# Swapping side chains on a minibinder for a Sneathiella repeat protein

The starting design is a 76-residue minibinder that lays its second and fourth helices across a mostly helical face of its target, a tetratricopeptide repeat protein from Sneathiella.

Target: MKYFVYLFLLMMPFGLLGNAQANDFHEGVRILDSGDSIGALTYFKRCAGDGETRCQVAYASFLERGEGVAQDYSKALELYQKAAESGDATAQLNLGAFFENGYGVEADLKEAVIWYSLAARQGRDWALARKDMLITQLGSEDLLFIDKRLADYK

Starting design: MKESIKKLLEFAKKSEIPPTPSEVNKTEELVAEIDDEDLDEAIKANKELAKKGEIKEPNAQLLKKLLKIVKKKRSK

Modelled complex:
Amino acid sequence: MKYFVYLFLLMMPFGLLGNAQANDFHEGVRILDSGDSIGALTYFKRCAGDGETRCQVAYASFLERGEGVAQDYSKALELYQKAAESGDATAQLNLGAFFENGYGVEADLKEAVIWYSLAARQGRDWALARKDMLITQLGSEDLLFIDKRLADYK
Amino acid sequence: MKESIKKLLEFAKKSEIPPTPSEVNKTEELVAEIDDEDLDEAIKANKELAKKGEIKEPNAQLLKKLLKIVKKKRSK
């Protein structure tokens, strides 16, 4: 009996444990759609901690607005950075805005243009519009730096 | 004036300078609801509201550029 129970637990598929994090994002969205943004925060915070990119973006937006948690631009920046490096276009757009306006970080128009350019490659037209307006404020040395950095992301 | 344009412009009136990330995401959603044939009307109405001071000039310039990018993409 004892060995049968241990053998059965060892044969349990790993995928069932992974589905709990995916369910947290979907449950957060369901609760948010019902109008309970504070309730949704619990799920997004948990799955963001597990590294789920969509949860990182959602949790960062609560921190940015100070909804249900104290506003924390530095923490929001950290989460958007992780999601943006994973390729999330919303995170790339928002990270660009953080560097442009100095939210949780010293303002840096070169970084803003880099992240806006990556979001624009994924069809975020606001990022394209904002990038095009910002590059008129930059010198040739800054534009060369941006071009070199963007080449690494092909 | 079409309801989709009206929703966009009313949202633009109350947006921060510069718009917050949440406001940017909502603006893109509202622009996506504007039919191709209505984009020129939206551009014109944005300009008129900015002239009256109802949309702040930095936000109106950015919205104009966004609408023109969208128009160019859809005309392809």

Both helices and a loop gather around the target's Trp126. Helix 2 also reaches the target's Arg124, while helix 4 runs along its Asp125 to Met133. Throughout, Glu64 and all residues numbered 90 or higher are the target's, and the rest are the binder's.

All structures and binding outcomes here are a model's predictions, with no assay behind them. Each variant is compared with the parent sequence, meaning the best design so far, and its swaps carry forward only if it scores higher.

## Helix 4 and the facing side of helix 2

The first variant swaps Lys65 to Ile and Leu66 to Met. The lysine lies against the target's Ala129 and Met133, the leucine against Asp125 and Trp126. It scores far below the parent sequence, and the model cannot place the binder reliably. Isoleucine may lack lysine's reach, or flexible methionine may fit less snugly than leucine.

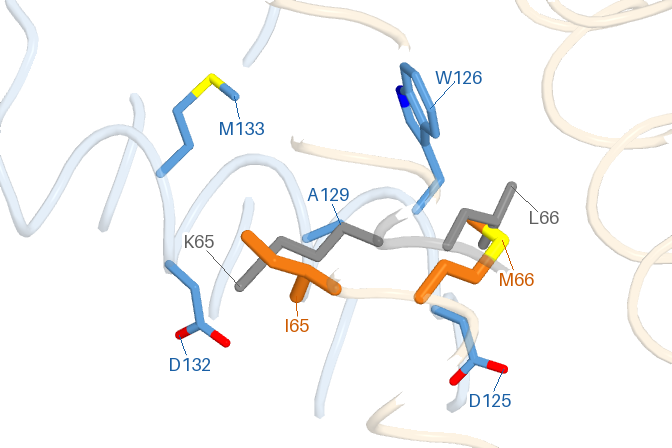
Leu66 to Met and Lys65 to Ile near Trp126 and Met133, with old side chains gray, new ones orange and target residues blue. In every panel, a dashed line is a polar contact in that particular model; some don't hold up in repeat predictions, and the text doesn't count them.

Next, Pro21 goes to Ser and Glu28 to Arg. Pro21 rests on the target's Glu64 and Asn94. Glu28 forms a salt bridge with Arg124, touches Trp126 and hydrogen-bonds to the backbone of Asp125 and Trp126. The pair is expected to hurt badly, and no dependable complex emerges. Charge reversal is a likely cause, since arginine would repel Arg124 and cannot accept hydrogen bonds from backbone amides.

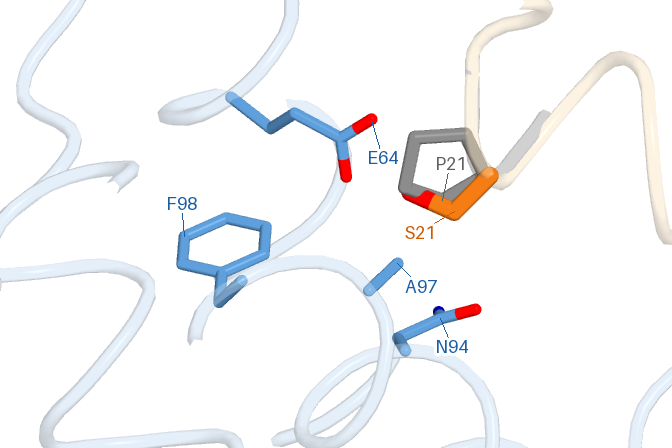
Pro21 to Ser, overlaid on the parent's pose beside the target's Glu64 and Asn94.

Leu66 to Ala with Ile69 to Leu alters one residue touching Asp125 and Trp126 and another touching Asp125, Leu128 and Ala129. The variant scores far lower, with its placement uncertain. Alanine probably leaves a hollow beside the tryptophan, though leucine's different branching could also matter.

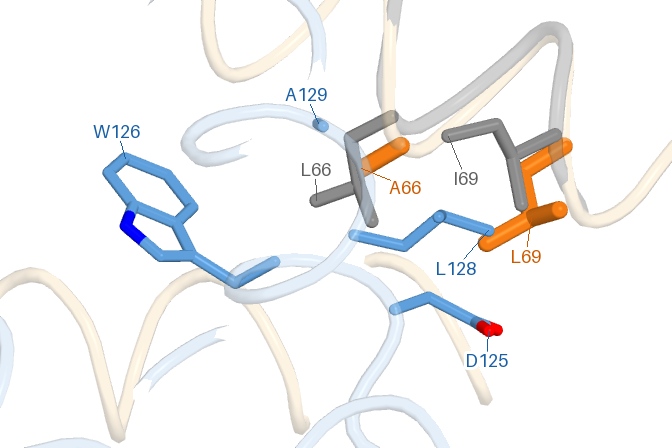
Ile69 to Leu and Leu66 to Ala, overlaid on the parent's pose near the target's Trp126 and Leu128.

Another variant combines Pro21 to Tyr, over Glu64 and Asn94, with Lys65 to Val, over Ala129 and Met133. These swaps are expected to hurt a great deal. No clear binding mode remains, perhaps because tyrosine needs more room than proline while valine falls short of lysine's partners.

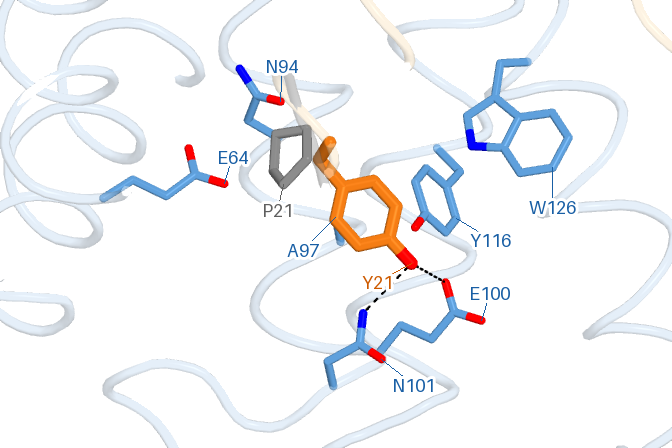
Pro21 to Tyr among the target's Glu64, Asn94 and Ala97.

Val24 sits on the target's Leu93 and Trp126, and Leu66 on Asp125 and Trp126. Swapping Val24 to Thr and Leu66 to Ile scores below the parent sequence. Both new residues keep only Trp126, and the binder's Val70 loses touch with Asp125. Thinner packing is a plausible explanation, even though the side chains hardly change size.

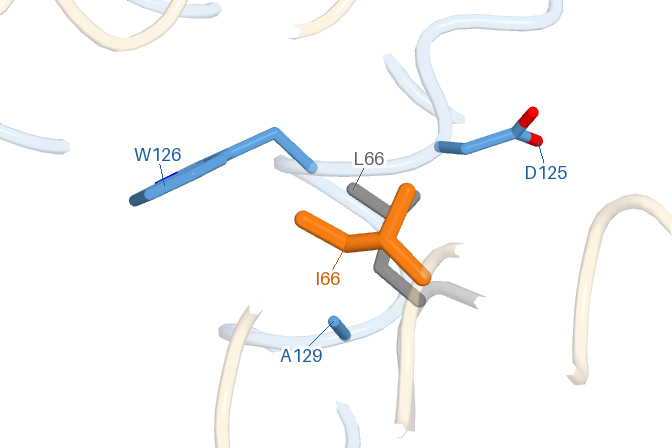
Leu66 to Ile beside the target's Asp125, Trp126 and Ala129.

Glu28 to Lys and Leu66 to His replace the partner of Arg124 and the leucine beside Trp126. The result scores far lower and has no trustworthy pose. As with arginine, a positive charge at 28 probably clashes with Arg124, and histidine adds polarity where a greasy side chain sat.

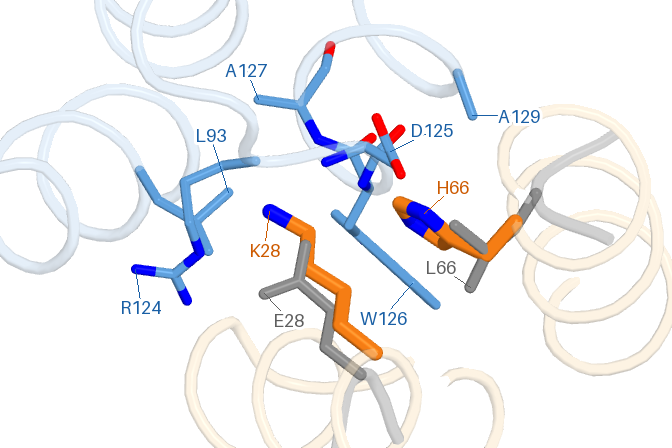
Glu28 to Lys and Leu66 to His, overlaid on the parent's pose around the target's Arg124 and Trp126.

## The loop and helices around the target's Trp126

Pro18 only grazes the target's Asn101, whereas Leu62 nestles among Trp126, Arg130 and Met133. Changing Pro18 to Phe and Leu62 to Tyr is expected to hurt severely. The model finds no convincing fit. Tyrosine may crowd that niche, and losing proline may loosen the loop.

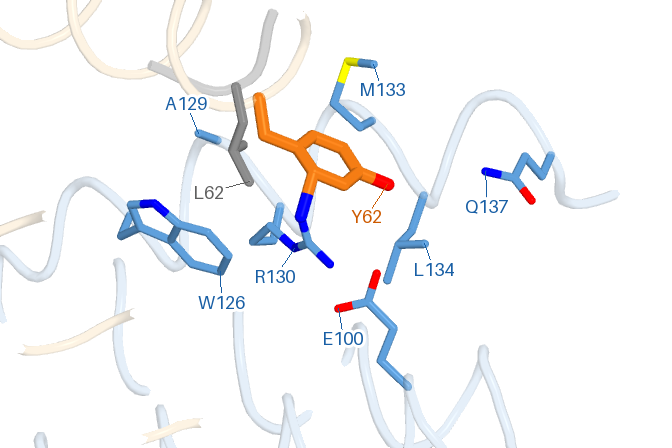
Leu62 to Tyr among the target's Trp126, Arg130 and Met133.

Pro21 to Met comes with Lys73 to Tyr, changing the contact with Glu64 and Asn94 and the salt bridge to Asp125. This scores far below the parent sequence, leaving the docking unresolved. Compact, rigid proline may suit the early part of helix 2 better than a long chain, but the swaps cannot be separated.

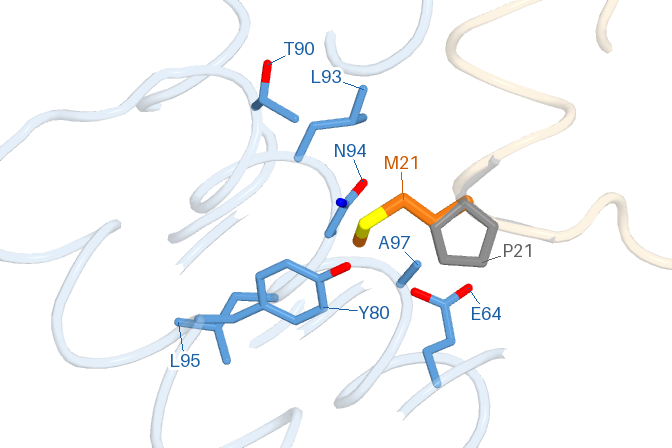
Pro21 to Met, overlaid on the parent's pose near the target's Glu64 and Asn94.

The same proline changes in Pro21 to Phe, paired with Thr27 to Lys at a position touching Trp126. Together they are expected to hurt greatly. Phe21 keeps Asn94 but not Glu64, and Lys27 still meets Trp126. Elsewhere, Asp125 loses its backbone hydrogen bond to Glu28 and its contact with Val70, suggesting that the added bulk shifts the binder.

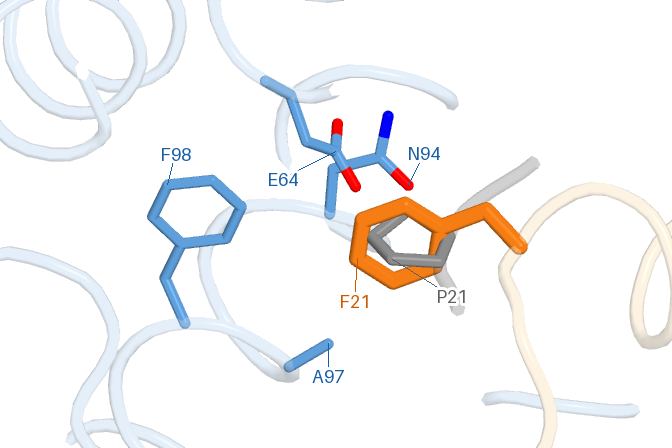
Pro21 to Phe beside the target's Glu64, Asn94 and Phe98.

Pro19 to Leu and Val24 to Phe change two neighbors of Trp126, the valine also touching Leu93. The variant scores below the parent sequence. Yet those contacts survive, Phe24 adds Ala97, and Pro18 settles onto Asn101. The contacts do not explain the drop.

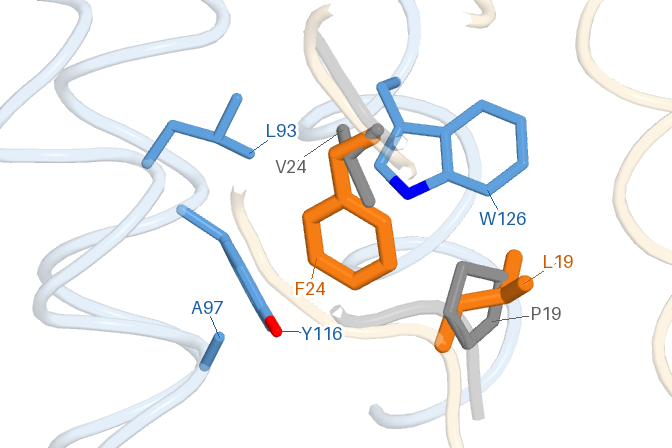
Val24 to Phe and Pro19 to Leu near the target's Leu93, Ala97 and Trp126.

## Helix 4 along the target's Asp125 to Met133, and binder position 24

Leu62 to Gln and Ile69 to Met alter the residues covering Trp126, Arg130 and Met133 at one end and Asp125, Leu128 and Ala129 at the other. They score far lower, and the binder's position becomes doubtful. Both trade a branched hydrocarbon for a more flexible chain, which probably packs less firmly.

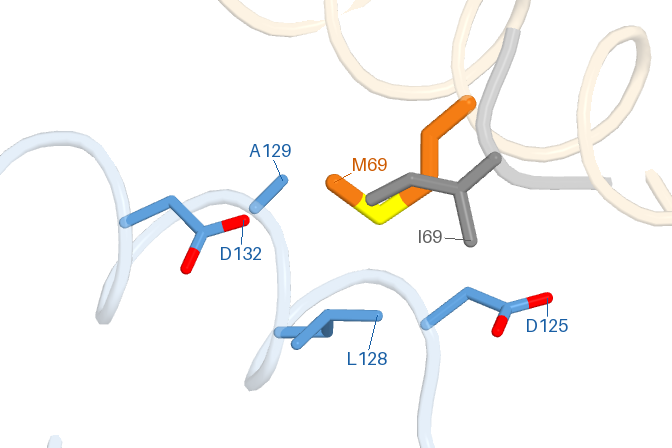
Ile69 to Met beside the target's Asp125, Leu128 and Ala129.

Val24 to Ile enlarges the residue on Leu93 and Trp126, while Ile69 to Lys puts a charge over Asp125, Leu128 and Ala129. This is expected to hurt sharply, and the model settles on no firm arrangement. Despite the nearby aspartate, the nonpolar Leu128 and Ala129 likely make poor company for lysine.

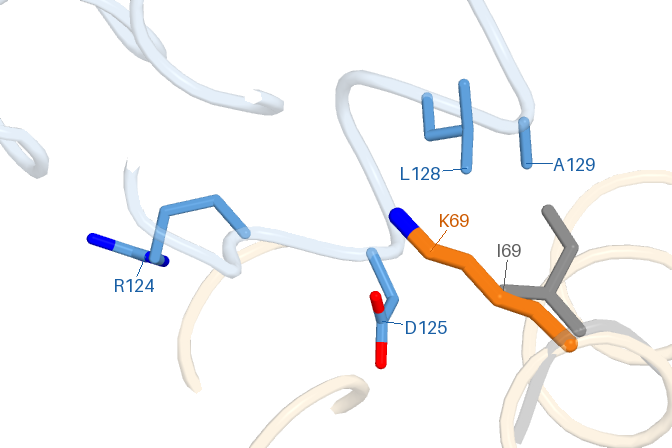
Ile69 to Lys, overlaid on the parent's pose near the target's Asp125, Leu128 and Ala129.

Gln61 just brushes Met133, and Leu62 contacts Trp126, Arg130 and Met133. With Gln61 to Leu and Leu62 to Ile, the design scores above the parent sequence and replaces it. Both positions keep the same partners, so the contacts offer no clear reason. Isoleucine may fit the niche more closely, or leucine may make a better nonpolar neighbor for Met133.

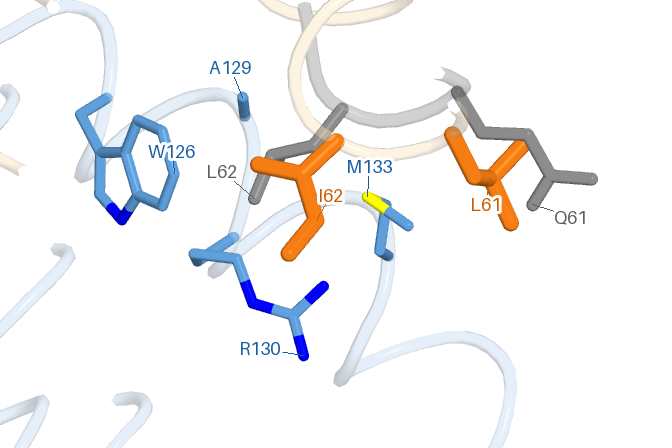
Leu62 to Ile and Gln61 to Leu near the target's Trp126, Arg130 and Met133.

On that background, Val24 to Ala trims the residue on Leu93 and Trp126, and Lys73 to Ile replaces the salt-bridge partner of Asp125. The pair is expected to help, and both swaps join the parent sequence. Ala24 touches only Trp126, and Ile73 hardly reaches Asp125. However, Glu28 now also packs against Arg124, and Lys65 gains a salt bridge with Asp132. A smaller residue at 24 may let the binder settle differently, though neither swap is tested alone.

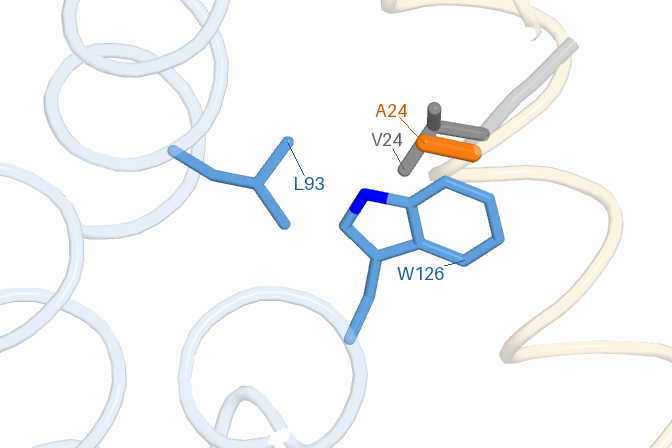
Val24 to Ala beside the target's Leu93 and Trp126.

Ala24 to Leu and Lys65 to Gln follow, changing the alanine on Trp126 and the lysine that spans Ala129, Asp132 and Met133. The variant scores far below the updated parent sequence and cannot be docked with confidence. Glutamine cannot form the salt bridge, and leucine may push helix 2 outward.

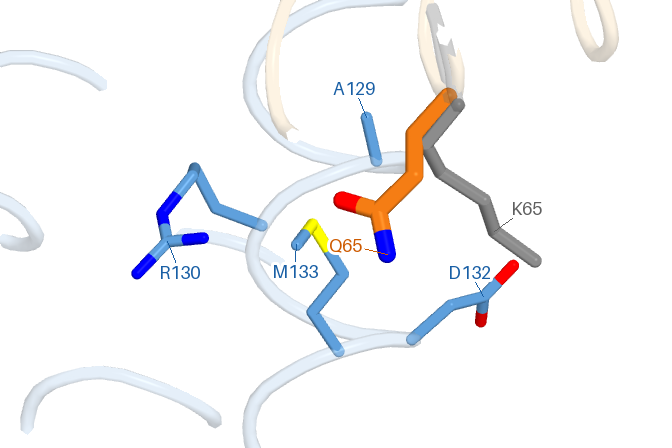
Lys65 to Gln, overlaid on the parent's pose near the target's Asp132 and Met133.

Leu61 skims Met133, while Ile69 covers Asp125, Leu128 and Ala129. Swapping Leu61 to Asp and Ile69 to Thr is expected to hurt heavily. Asp61 still skims Met133, but Thr69 keeps only Leu128, and Lys65 parts from Asp132. Threonine is probably too small and polar for this patch, and the new acid may distract Lys65.

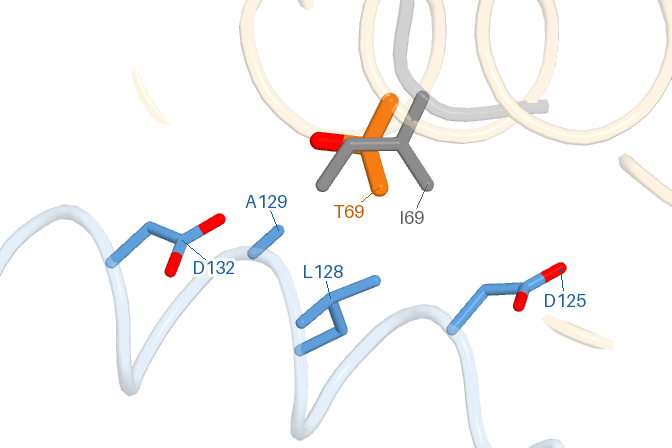
Ile69 to Thr near the target's Asp125, Leu128, Ala129 and Asp132.

## The flanks of the target's Arg124 and Trp126

Pro19 to Leu returns alongside Ile62 to Val. Both old residues touch Trp126, and Ile62 also meets Arg130 and Met133. This variant scores far lower. Its unchanged contacts leave that unexplained, although valine fills less space and both variants carrying Leu19 fall behind.

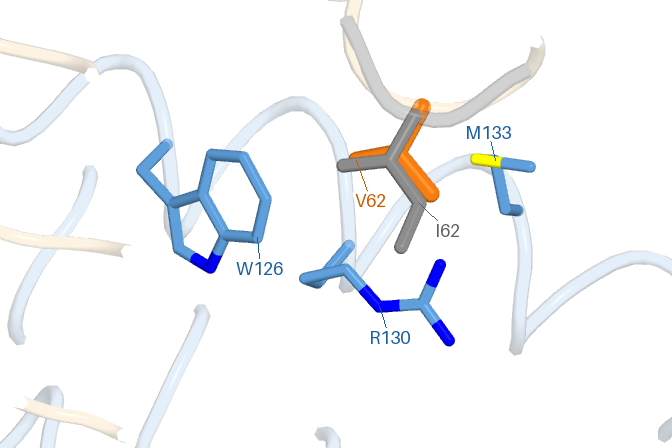
Ile62 to Val among the target's Trp126, Arg130 and Met133.

In the parent sequence, Asn25 hydrogen-bonds to Asn94 and Arg124, and Thr27 leans on Trp126. Asn25 to Ile with Thr27 to Ile is expected to hurt a lot. Ile27 keeps Trp126, but Ile25 makes only glancing contact with Thr90, Asn94 and Arg124. Leu61 moves onto Met133, while Lys65 loses its salt bridge. The extra nonpolar contact apparently cannot repay the missing polar bonds.

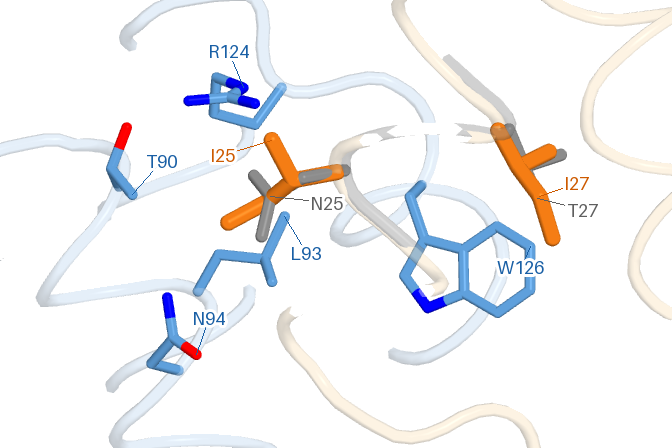
Asn25 to Ile and Thr27 to Ile near the target's Asn94, Arg124 and Trp126.

Ile62 to Arg and Leu66 to Phe enlarge two residues on Trp126, the first also touching Arg130 and Met133, the second Asp125. The combination scores far below the parent sequence. Arg62 gains a salt bridge with Glu100 but leaves Met133 and sits close to the positive Arg130. Phe66 keeps leucine's partners, and Ser22 gains a backbone hydrogen bond to the target's Glu64, while Lys65 loses Asp132 and Val70 loses Asp125. Repulsion and a displaced helix 4 plausibly outweigh the new bonds.

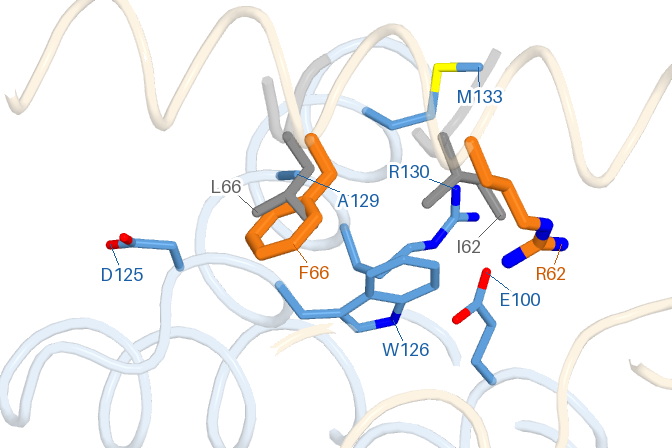
Ile62 to Arg and Leu66 to Phe near the target's Glu100, Trp126 and Arg130.

## The interface as a whole

The best design carries Val24 to Ala, Gln61 to Leu, Leu62 to Ile and Lys73 to Ile. It scores far above the start, and its interface is predicted with confidence.

Final design: MKESIKKLLEFAKKSEIPPTPSEANKTEELVAEIDDEDLDEAIKANKELAKKGEIKEPNALILKKLLKIVKKIRSK

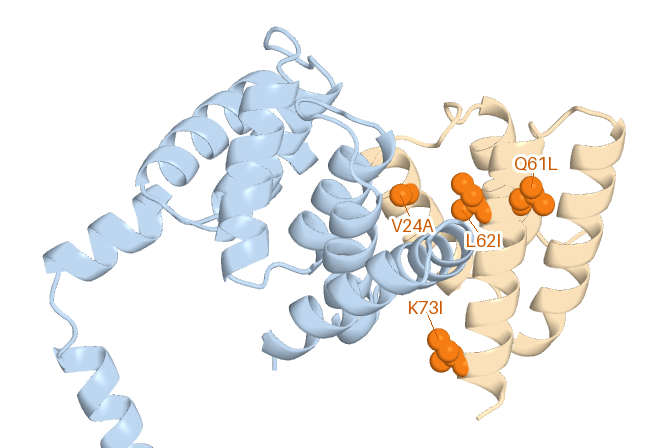
The final complex, with the target pale blue, the binder pale orange and side chains that differ from the start as orange spheres.

The predictions favor a ring of modest, mostly nonpolar side chains around the target's Trp126: the binder's Pro19, Ala24, Thr27, Ile62 and Leu66. Beyond it, they favor compact Pro21 against the target's Glu64, Asn94 and Phe98, and branched, hydrophobic Ile69 over Leu128 and Ala129. The preferred polar anchors are an acid at 28 for Arg124 and the adjoining backbone, a hydrogen-bonding amide at 25, and lysine at 65 for Asp132. The salt bridge from position 73 appears dispensable.

Since the swaps all come in pairs, these assignments remain inferences. With that caution, the predictions argue against positive charge at 28 or 62, polar residues at 69, bulk at 21 or 24, and replacing Pro19, Lys65 or Leu66.